The target is the flagellar protein FliT from Variovorax: MTASYVEIQGAQADVDLWDGLITDQNALIGVMMQRMSQVGCTDAAWLDERITEAESIENRLVVGLDRAQRRLRALI

The starting nanobody, numbered sequentially along its chain: QVQLQESGGGLVQAGGSLRLSCAASGNTDGIRLMGWYRQAPGKERELVASIFSSGRIEYADSVKGRFTISRDNAKNTVYLQMNSLKPEDTAVYYCAAFVRHRSGSPKPDRDFYKYWGQGTQVTVSS

The two are predicted to dock like this:
Amino acid sequence: MTASYVEIQGAQADVDLWDGLITDQNALIGVMMQRMSQVGCTDAAWLDERITEAESIENRLVVGLDRAQRRLRALI
Amino acid sequence: QVQLQESGGGLVQAGGSLRLSCAASGNTDGIRLMGWYRQAPGKERELVASIFSSGRIEYADSVKGRFTISRDNAKNTVYLQMNSLKPEDTAVYYCAAFVRHRSGSPKPDRDFYKYWGQGTQVTVSS
């Protein structure tokens, strides 16, 4: 059974979506870490909590990407 | 309580290299970030490089491509490899550790402490 062009394009679009979400989350974490590192930062504890939450979200997105990549590989 | 000991500073000619080390001791389990900061005479202390417990790294724009921060396997020692040094890199370099010590307080900012080393002089001659 050969997967259709539409099925493969849909699976690729899903991989691209997950990768984009990870990219966005990674950029957010970077901005918060840059701010936390500044000498004048007065909200380091708050930022640390937000970064911890964001890293947890990033880990879940990585699981989603892995599942989407496995689905695509099974079709091609 | 975290104690920080810097080493590796000194006098070097422009274009040269130095490697700074910072060893953390004491209650190090809660370290969230370790970093290098510098202060030149008449200027404010500024971030040079930082490394987070997650392994993420930040650099000041002025040192990107020339300086590298790293951490050993024990994660209690950080290094700053400084290459292509310029006279404007002349400063006292400080190690810092930002640490969460859980106290049970409902105010989380009371659990978060910044520790500084005594500083090490880096002088880059032209």

All structures and binding outcomes here are computed, not measured.

## Position 110

What does Arg110→Tyr do in CDR3, where the binder's arginine has no steady contact with FliT?

Predicted affinity decreases. The tyrosine hydrogen-bonds to target Asp48 and the backbone of Glu49, but contacts shift elsewhere, and binder Ser54 loses its bond to target Glu55. Giving up a positive charge near an acidic patch may outweigh the gains. The starting design remains the parent, the best so far.

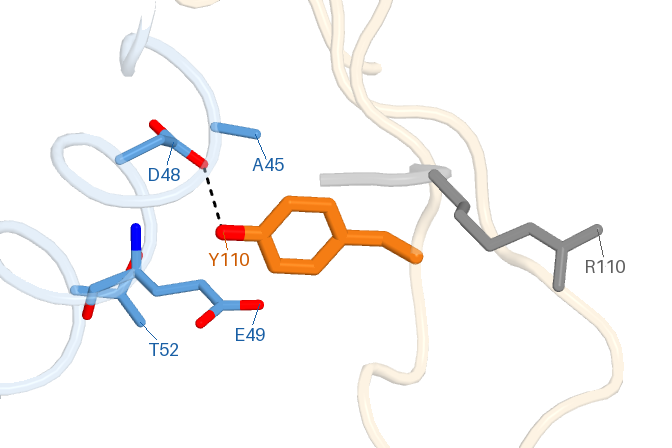
Arg110→Tyr near target Asp48 and Glu49, with the parent overlaid on the new pose (old side chain gray, new orange, target residues blue). Each close-up shows one of several predicted models, with close polar atoms joined by dashes; the text goes by what most predictions agree on, which may be fewer bonds.

## Position 56

Binder Arg56, in CDR2, hydrogen-bonds to target Asn26 and lies against Ile29 and Met33. How does Arg56→Ser fare?

It comes out far behind in the prediction, with no reliable binding pose. Serine probably cannot replace a long side chain that offers both a greasy stem and a polar tip.

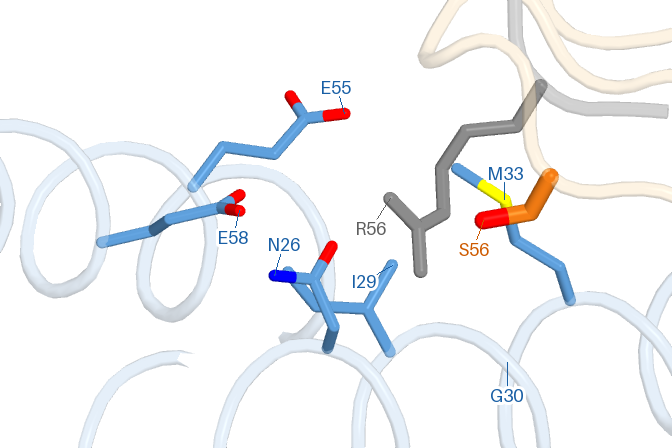
Arg56→Ser with target Asn26, Ile29 and Met33.

## Position 108

Does Pro108→Ser matter, given that this CDR3 proline makes no consistent contact with the target?

Predicted affinity is essentially unchanged, and the parent stays. The serine only grazes target Ala45, suggesting a peripheral position.

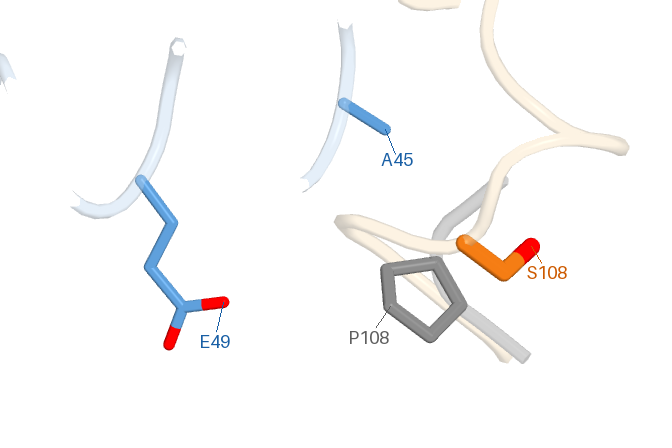
Pro108→Ser beside target Ala45 and Glu49.

## Positions 32 and 58

In CDR1, Arg32 forms a salt bridge with target Asp48 and a hydrogen bond with Thr52. In CDR2, Glu58 rests on target Met33 and Gln34. What follows from Arg32→Ala with Glu58→Trp?

Predicted affinity is lower. The alanine merely brushes target Met36 and Asp48, while the tryptophan keeps only Gln34. The lost salt bridge is a plausible cause, though neither edit is tested alone.

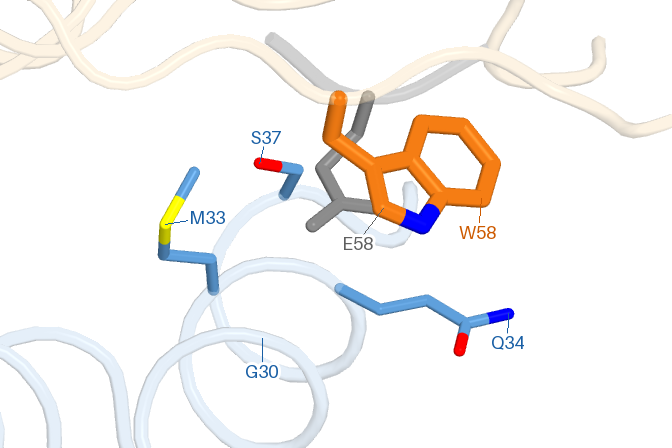
Glu58→Trp near target Met33 and Gln34.

## Positions 32 and 52

What if Arg32→Leu is paired with Phe52→Leu? The arginine holds target Asp48 and Thr52, and the CDR2 phenylalanine sits against target Met33.

Predicted affinity decreases sharply, and no convincing complex emerges. Leucine cannot reproduce the arginine's polar bonds, but this mutant cannot separate the two edits.

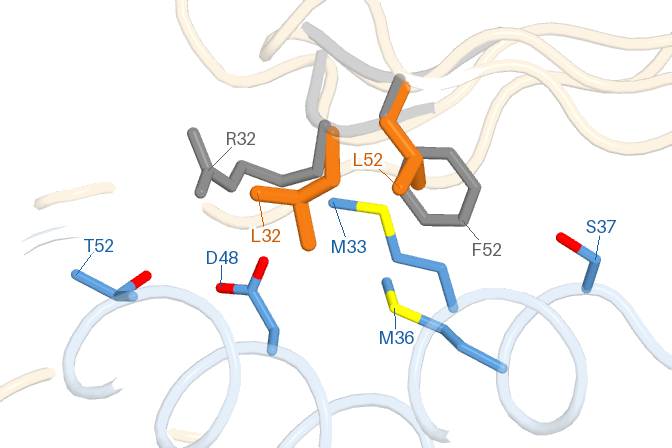
Arg32→Leu and Phe52→Leu, overlaid on the parent's pose, with target Met33, Asp48 and Thr52.

## Positions 50 and 56

Binder Ser50 hydrogen-bonds to target Ser37, while Arg56 spans target Asn26, Ile29 and Met33. How do Ser50→Tyr and Arg56→Trp work together in CDR2?

The mutant falls far behind in the prediction and lacks a trustworthy pose. Tyrosine may crowd a space suited to serine, and tryptophan lacks arginine's flexibility and charge. Either could be responsible.

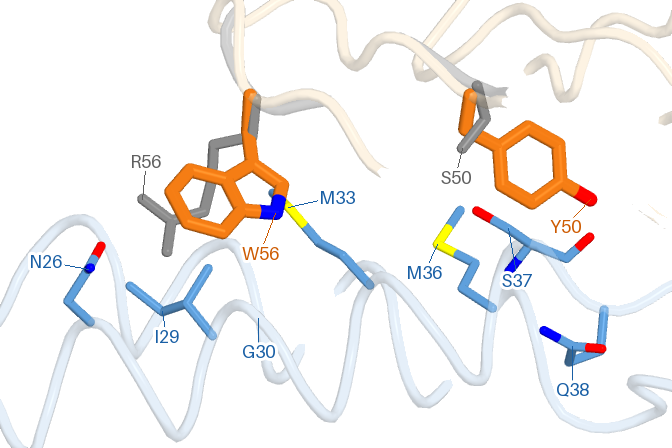
Ser50→Tyr and Arg56→Trp on the parent's pose, near target Asn26, Met33 and Ser37.

## Positions 109 and 112

In CDR3, Asp109 skims target Ala45, and Phe112 nestles against target Met36, Ala44, Ala45 and Asp48. What comes of Asp109→Glu with Phe112→Ala?

Predicted affinity is much lower, and the binder's placement becomes uncertain. Alanine would leave a largely hydrophobic patch uncovered, which seems the likelier cause, although both edits remain suspects.

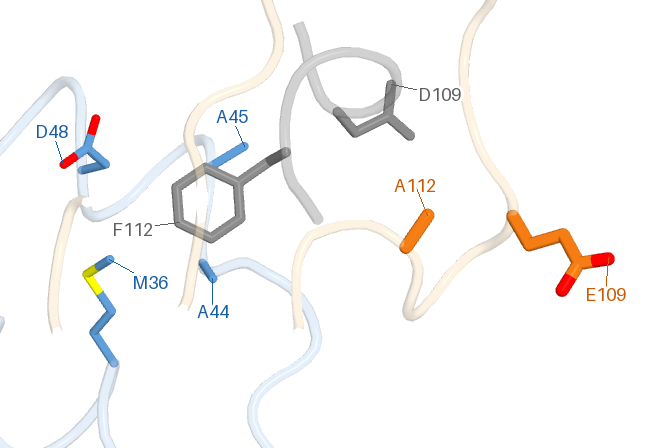
Asp109→Glu and Phe112→Ala on the parent's pose, with target Met36, Ala44, Ala45 and Asp48.

## Position 52

What happens with Phe52→Glu, which replaces the binder's ring against target Met33?

Predicted affinity decreases steeply, with no dependable pose. A carboxylate is probably a poor neighbor for the nonpolar methionine, and nearby target Glu55 may repel it.

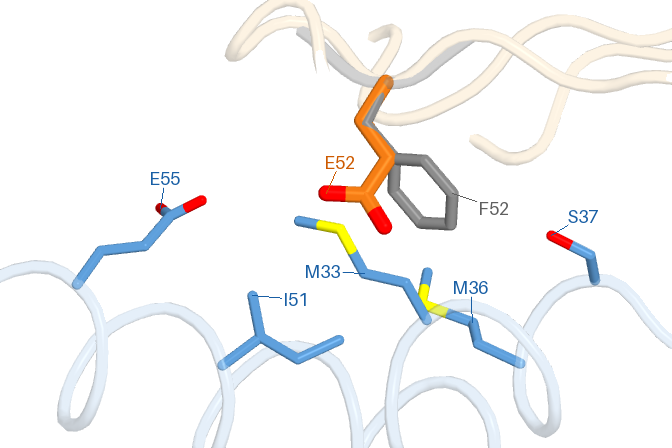
Phe52→Glu on the parent's pose, among target Met33, Met36 and Glu55.

## Positions 32, 54 and 112

Binder Arg32 pairs with target Asp48, Ser54 hydrogen-bonds to target Glu55, and Phe112 covers the patch around target Ala44. Where do Arg32→Pro, Ser54→Phe and Phe112→Lys leave the design?

They leave it far behind in the prediction, without a credible pose. The edits remove polar bonds and put a charge on a greasy surface, so several explanations are open.

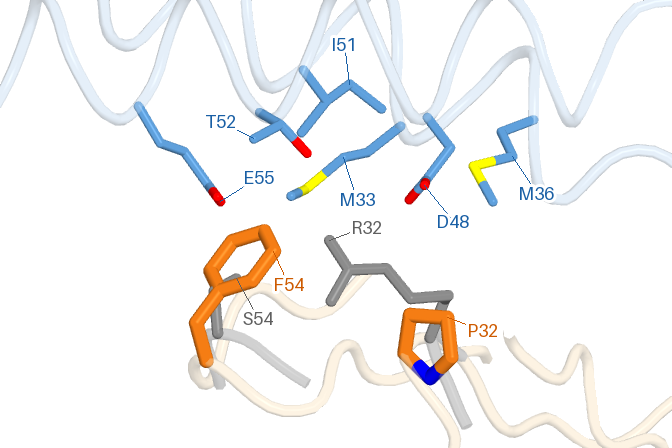
Arg32→Pro and Ser54→Phe on the parent's pose, near target Asp48, Thr52 and Glu55.

## Positions 56, 98 and 100

How does the binder respond to Arg56→Leu, Phe98→Leu and Arg100→Tyr? Arg56 reaches target Asn26, Ile29 and Met33. In CDR3, Phe98 just brushes target Met36, while Arg100 bonds to target Asp48 and the backbone of Ala45.

Predicted affinity is far lower, and no clear binding mode remains. Losing two well-connected arginines is a likely reason, though no edit is isolated.

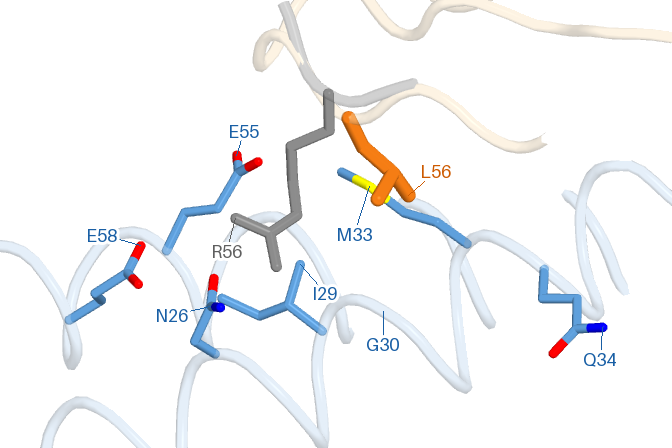
Arg56→Leu on the parent's pose, beside target Asn26, Ile29 and Met33.

## Positions 57, 98 and 112

Ile57, in CDR2, has no steady partner, Phe98 grazes target Met36, and Phe112 covers target Met36, Ala44, Ala45 and Asp48. What do Ile57→Thr, Phe98→Tyr and Phe112→Ile do together?

Predicted affinity increases, and this mutant becomes the parent. Ile112 keeps target Ala44, Ala45 and Asp48, while Tyr98 settles against Met36 and Ala44. Thr57 makes no lasting contact. The two CDR3 residues may share the hydrophobic patch more effectively, but no single edit can take the credit.

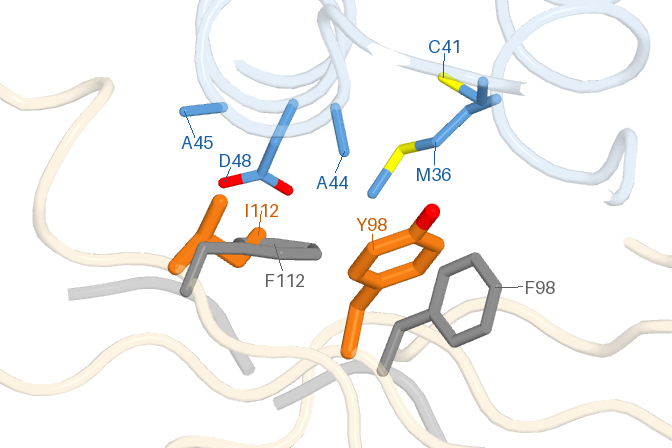
Phe98→Tyr and Phe112→Ile against target Met36, Ala44, Ala45 and Asp48.

## Positions 98, 106 and 109

Tyr98 now lies against target Met36 and Ala44, Pro106 has no stable contact, and Asp109 skims target Ala45 and Trp46. What is the effect of Tyr98→Asn, Pro106→Gly and Asp109→Ser?

Predicted affinity decreases greatly, and the pose is unresolved. Asparagine gives up the ring's packing, and glycine may loosen CDR3. Their contributions cannot be untangled.

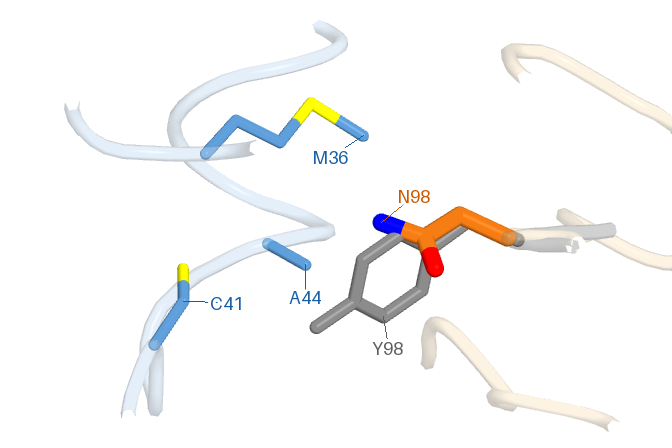
Tyr98→Asn on the parent's pose, with target Met36, Cys41 and Ala44.

## Positions 50, 100 and 108

What about Ser50→Asp, Arg100→Leu and Pro108→Ser? In the parent, Ser50 bonds to target Ser37, Arg100 forms salt bridges with target Asp48 and Glu49, and Pro108 lightly touches target Ala45 and Glu49.

The mutant comes out well behind in the prediction, with no reliable pose. Pro108→Ser alone was neutral in the earlier parent, so suspicion falls on the lost salt bridges or the new charge beside target Ser37.

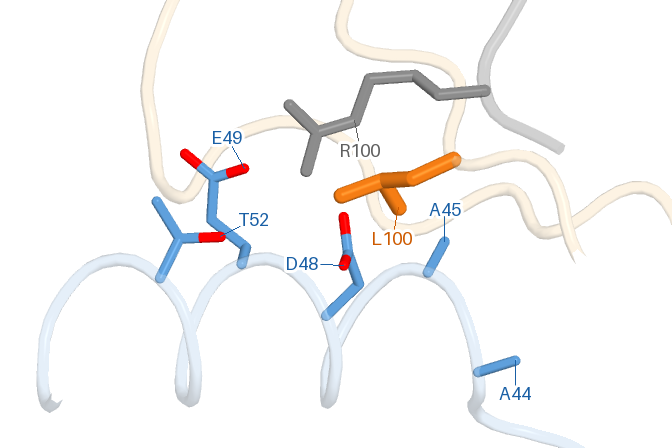
Arg100→Leu on the parent's pose, near target Asp48, Glu49 and Thr52.

## Positions 32, 109 and 112

Binder Arg32 still holds target Asp48 and Thr52, Asp109 brushes target Ala45 and Trp46, and Ile112 rests on target Ala44, Ala45 and Asp48. How do Arg32→His, Asp109→Leu and Ile112→Asn fare?

Predicted affinity is much lower, and the binder cannot be placed with confidence. Histidine is shorter than arginine and mostly uncharged, while asparagine is polar, so both may mismatch their surroundings.

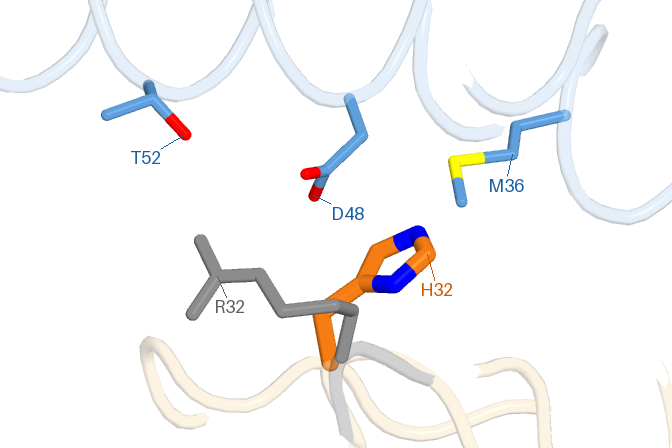
Arg32→His on the parent's pose, with target Met36, Asp48 and Thr52.

## Positions 58 and 104

Binder Glu58 now leans on target Gln34, and Gly104, in CDR3, has no steady contact. What changes with Glu58→Ala and Gly104→Ser?

The mutant comes out ahead in the prediction and becomes the parent. Ala58 still meets target Gln34, which gains a hydrogen bond to the backbone of binder Tyr59. Ser104 finds no regular partner. A small, neutral residue may let CDR2 settle closer, though an effect of the serine cannot be excluded.

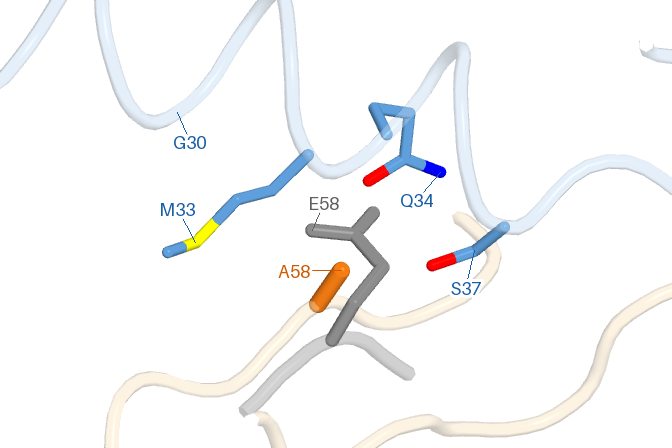
Glu58→Ala beside target Met33 and Gln34.

## Position 52 again

In this parent, Phe52 touches target Met33 and Met36. What does Phe52→Leu do by itself?

Predicted affinity is higher, and the edit is kept. Leu52 stays against target Met33, and binder Ala58 shifts from Gln34 to Met33. Binder Arg32 gains a salt bridge to target Glu55, and Arg100 a hydrogen bond to Thr52. A smaller hydrophobic residue may allow a snugger fit. This points to Arg32→Leu as the trouble in the earlier pairing, although the parent has changed since.

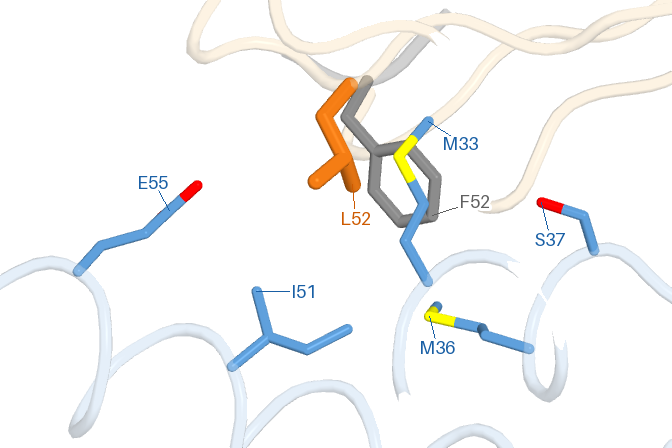
Phe52→Leu among target Met33, Met36 and Glu55.

## What FliT wants from a binder

That mutant is the best overall, with far higher predicted affinity than the start and a confidently modelled interface. It carries Phe52→Leu, Ile57→Thr, Glu58→Ala, Phe98→Tyr, Gly104→Ser and Phe112→Ile.

Its sequence is: QVQLQESGGGLVQAGGSLRLSCAASGNTDGIRLMGWYRQAPGKERELVASILSSGRTAYADSVKGRFTISRDNAKNTVYLQMNSLKPEDTAVYYCAAYVRHRSSSPKPDRDIYKYWGQGTQVTVSS

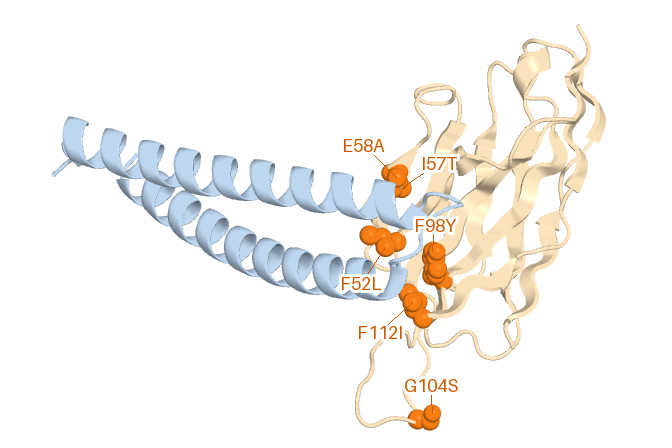
The final complex, with the target pale blue, the binder pale orange and side chains that differ from the start as orange spheres.

The predictions favor long, positive side chains facing FliT's acidic residues. Binder Arg32 and Arg100 engage target Asp48 and Thr52, and Arg32 also reaches Glu55. Binder Arg56 spans target Asn26, Ile29 and Met33 and forms a salt bridge with the target's own Glu58. Every mutant replacing one of these arginines falls behind, though only position 56 is tested alone.

They also favor well-fitted nonpolar packing: binder Leu52 and Ala58 against target Met33, Tyr98 against Met36 and Ala44, and Ile112 against Ala44 and Ala45. Small hydroxyl groups at binder Ser50 and Ser54 bond to target Ser37 and Glu55, while the untested framework residues Tyr37, Arg45 and Leu47 cover target Ser37 and Val39.

The predictions disfavor an acid at binder position 52 and tyrosine in place of Arg110, despite its added contacts. On the weaker evidence of combined edits, they also count against bulk or an acid at 50, smaller non-aromatic residues at 98, and tiny or polar ones at 112.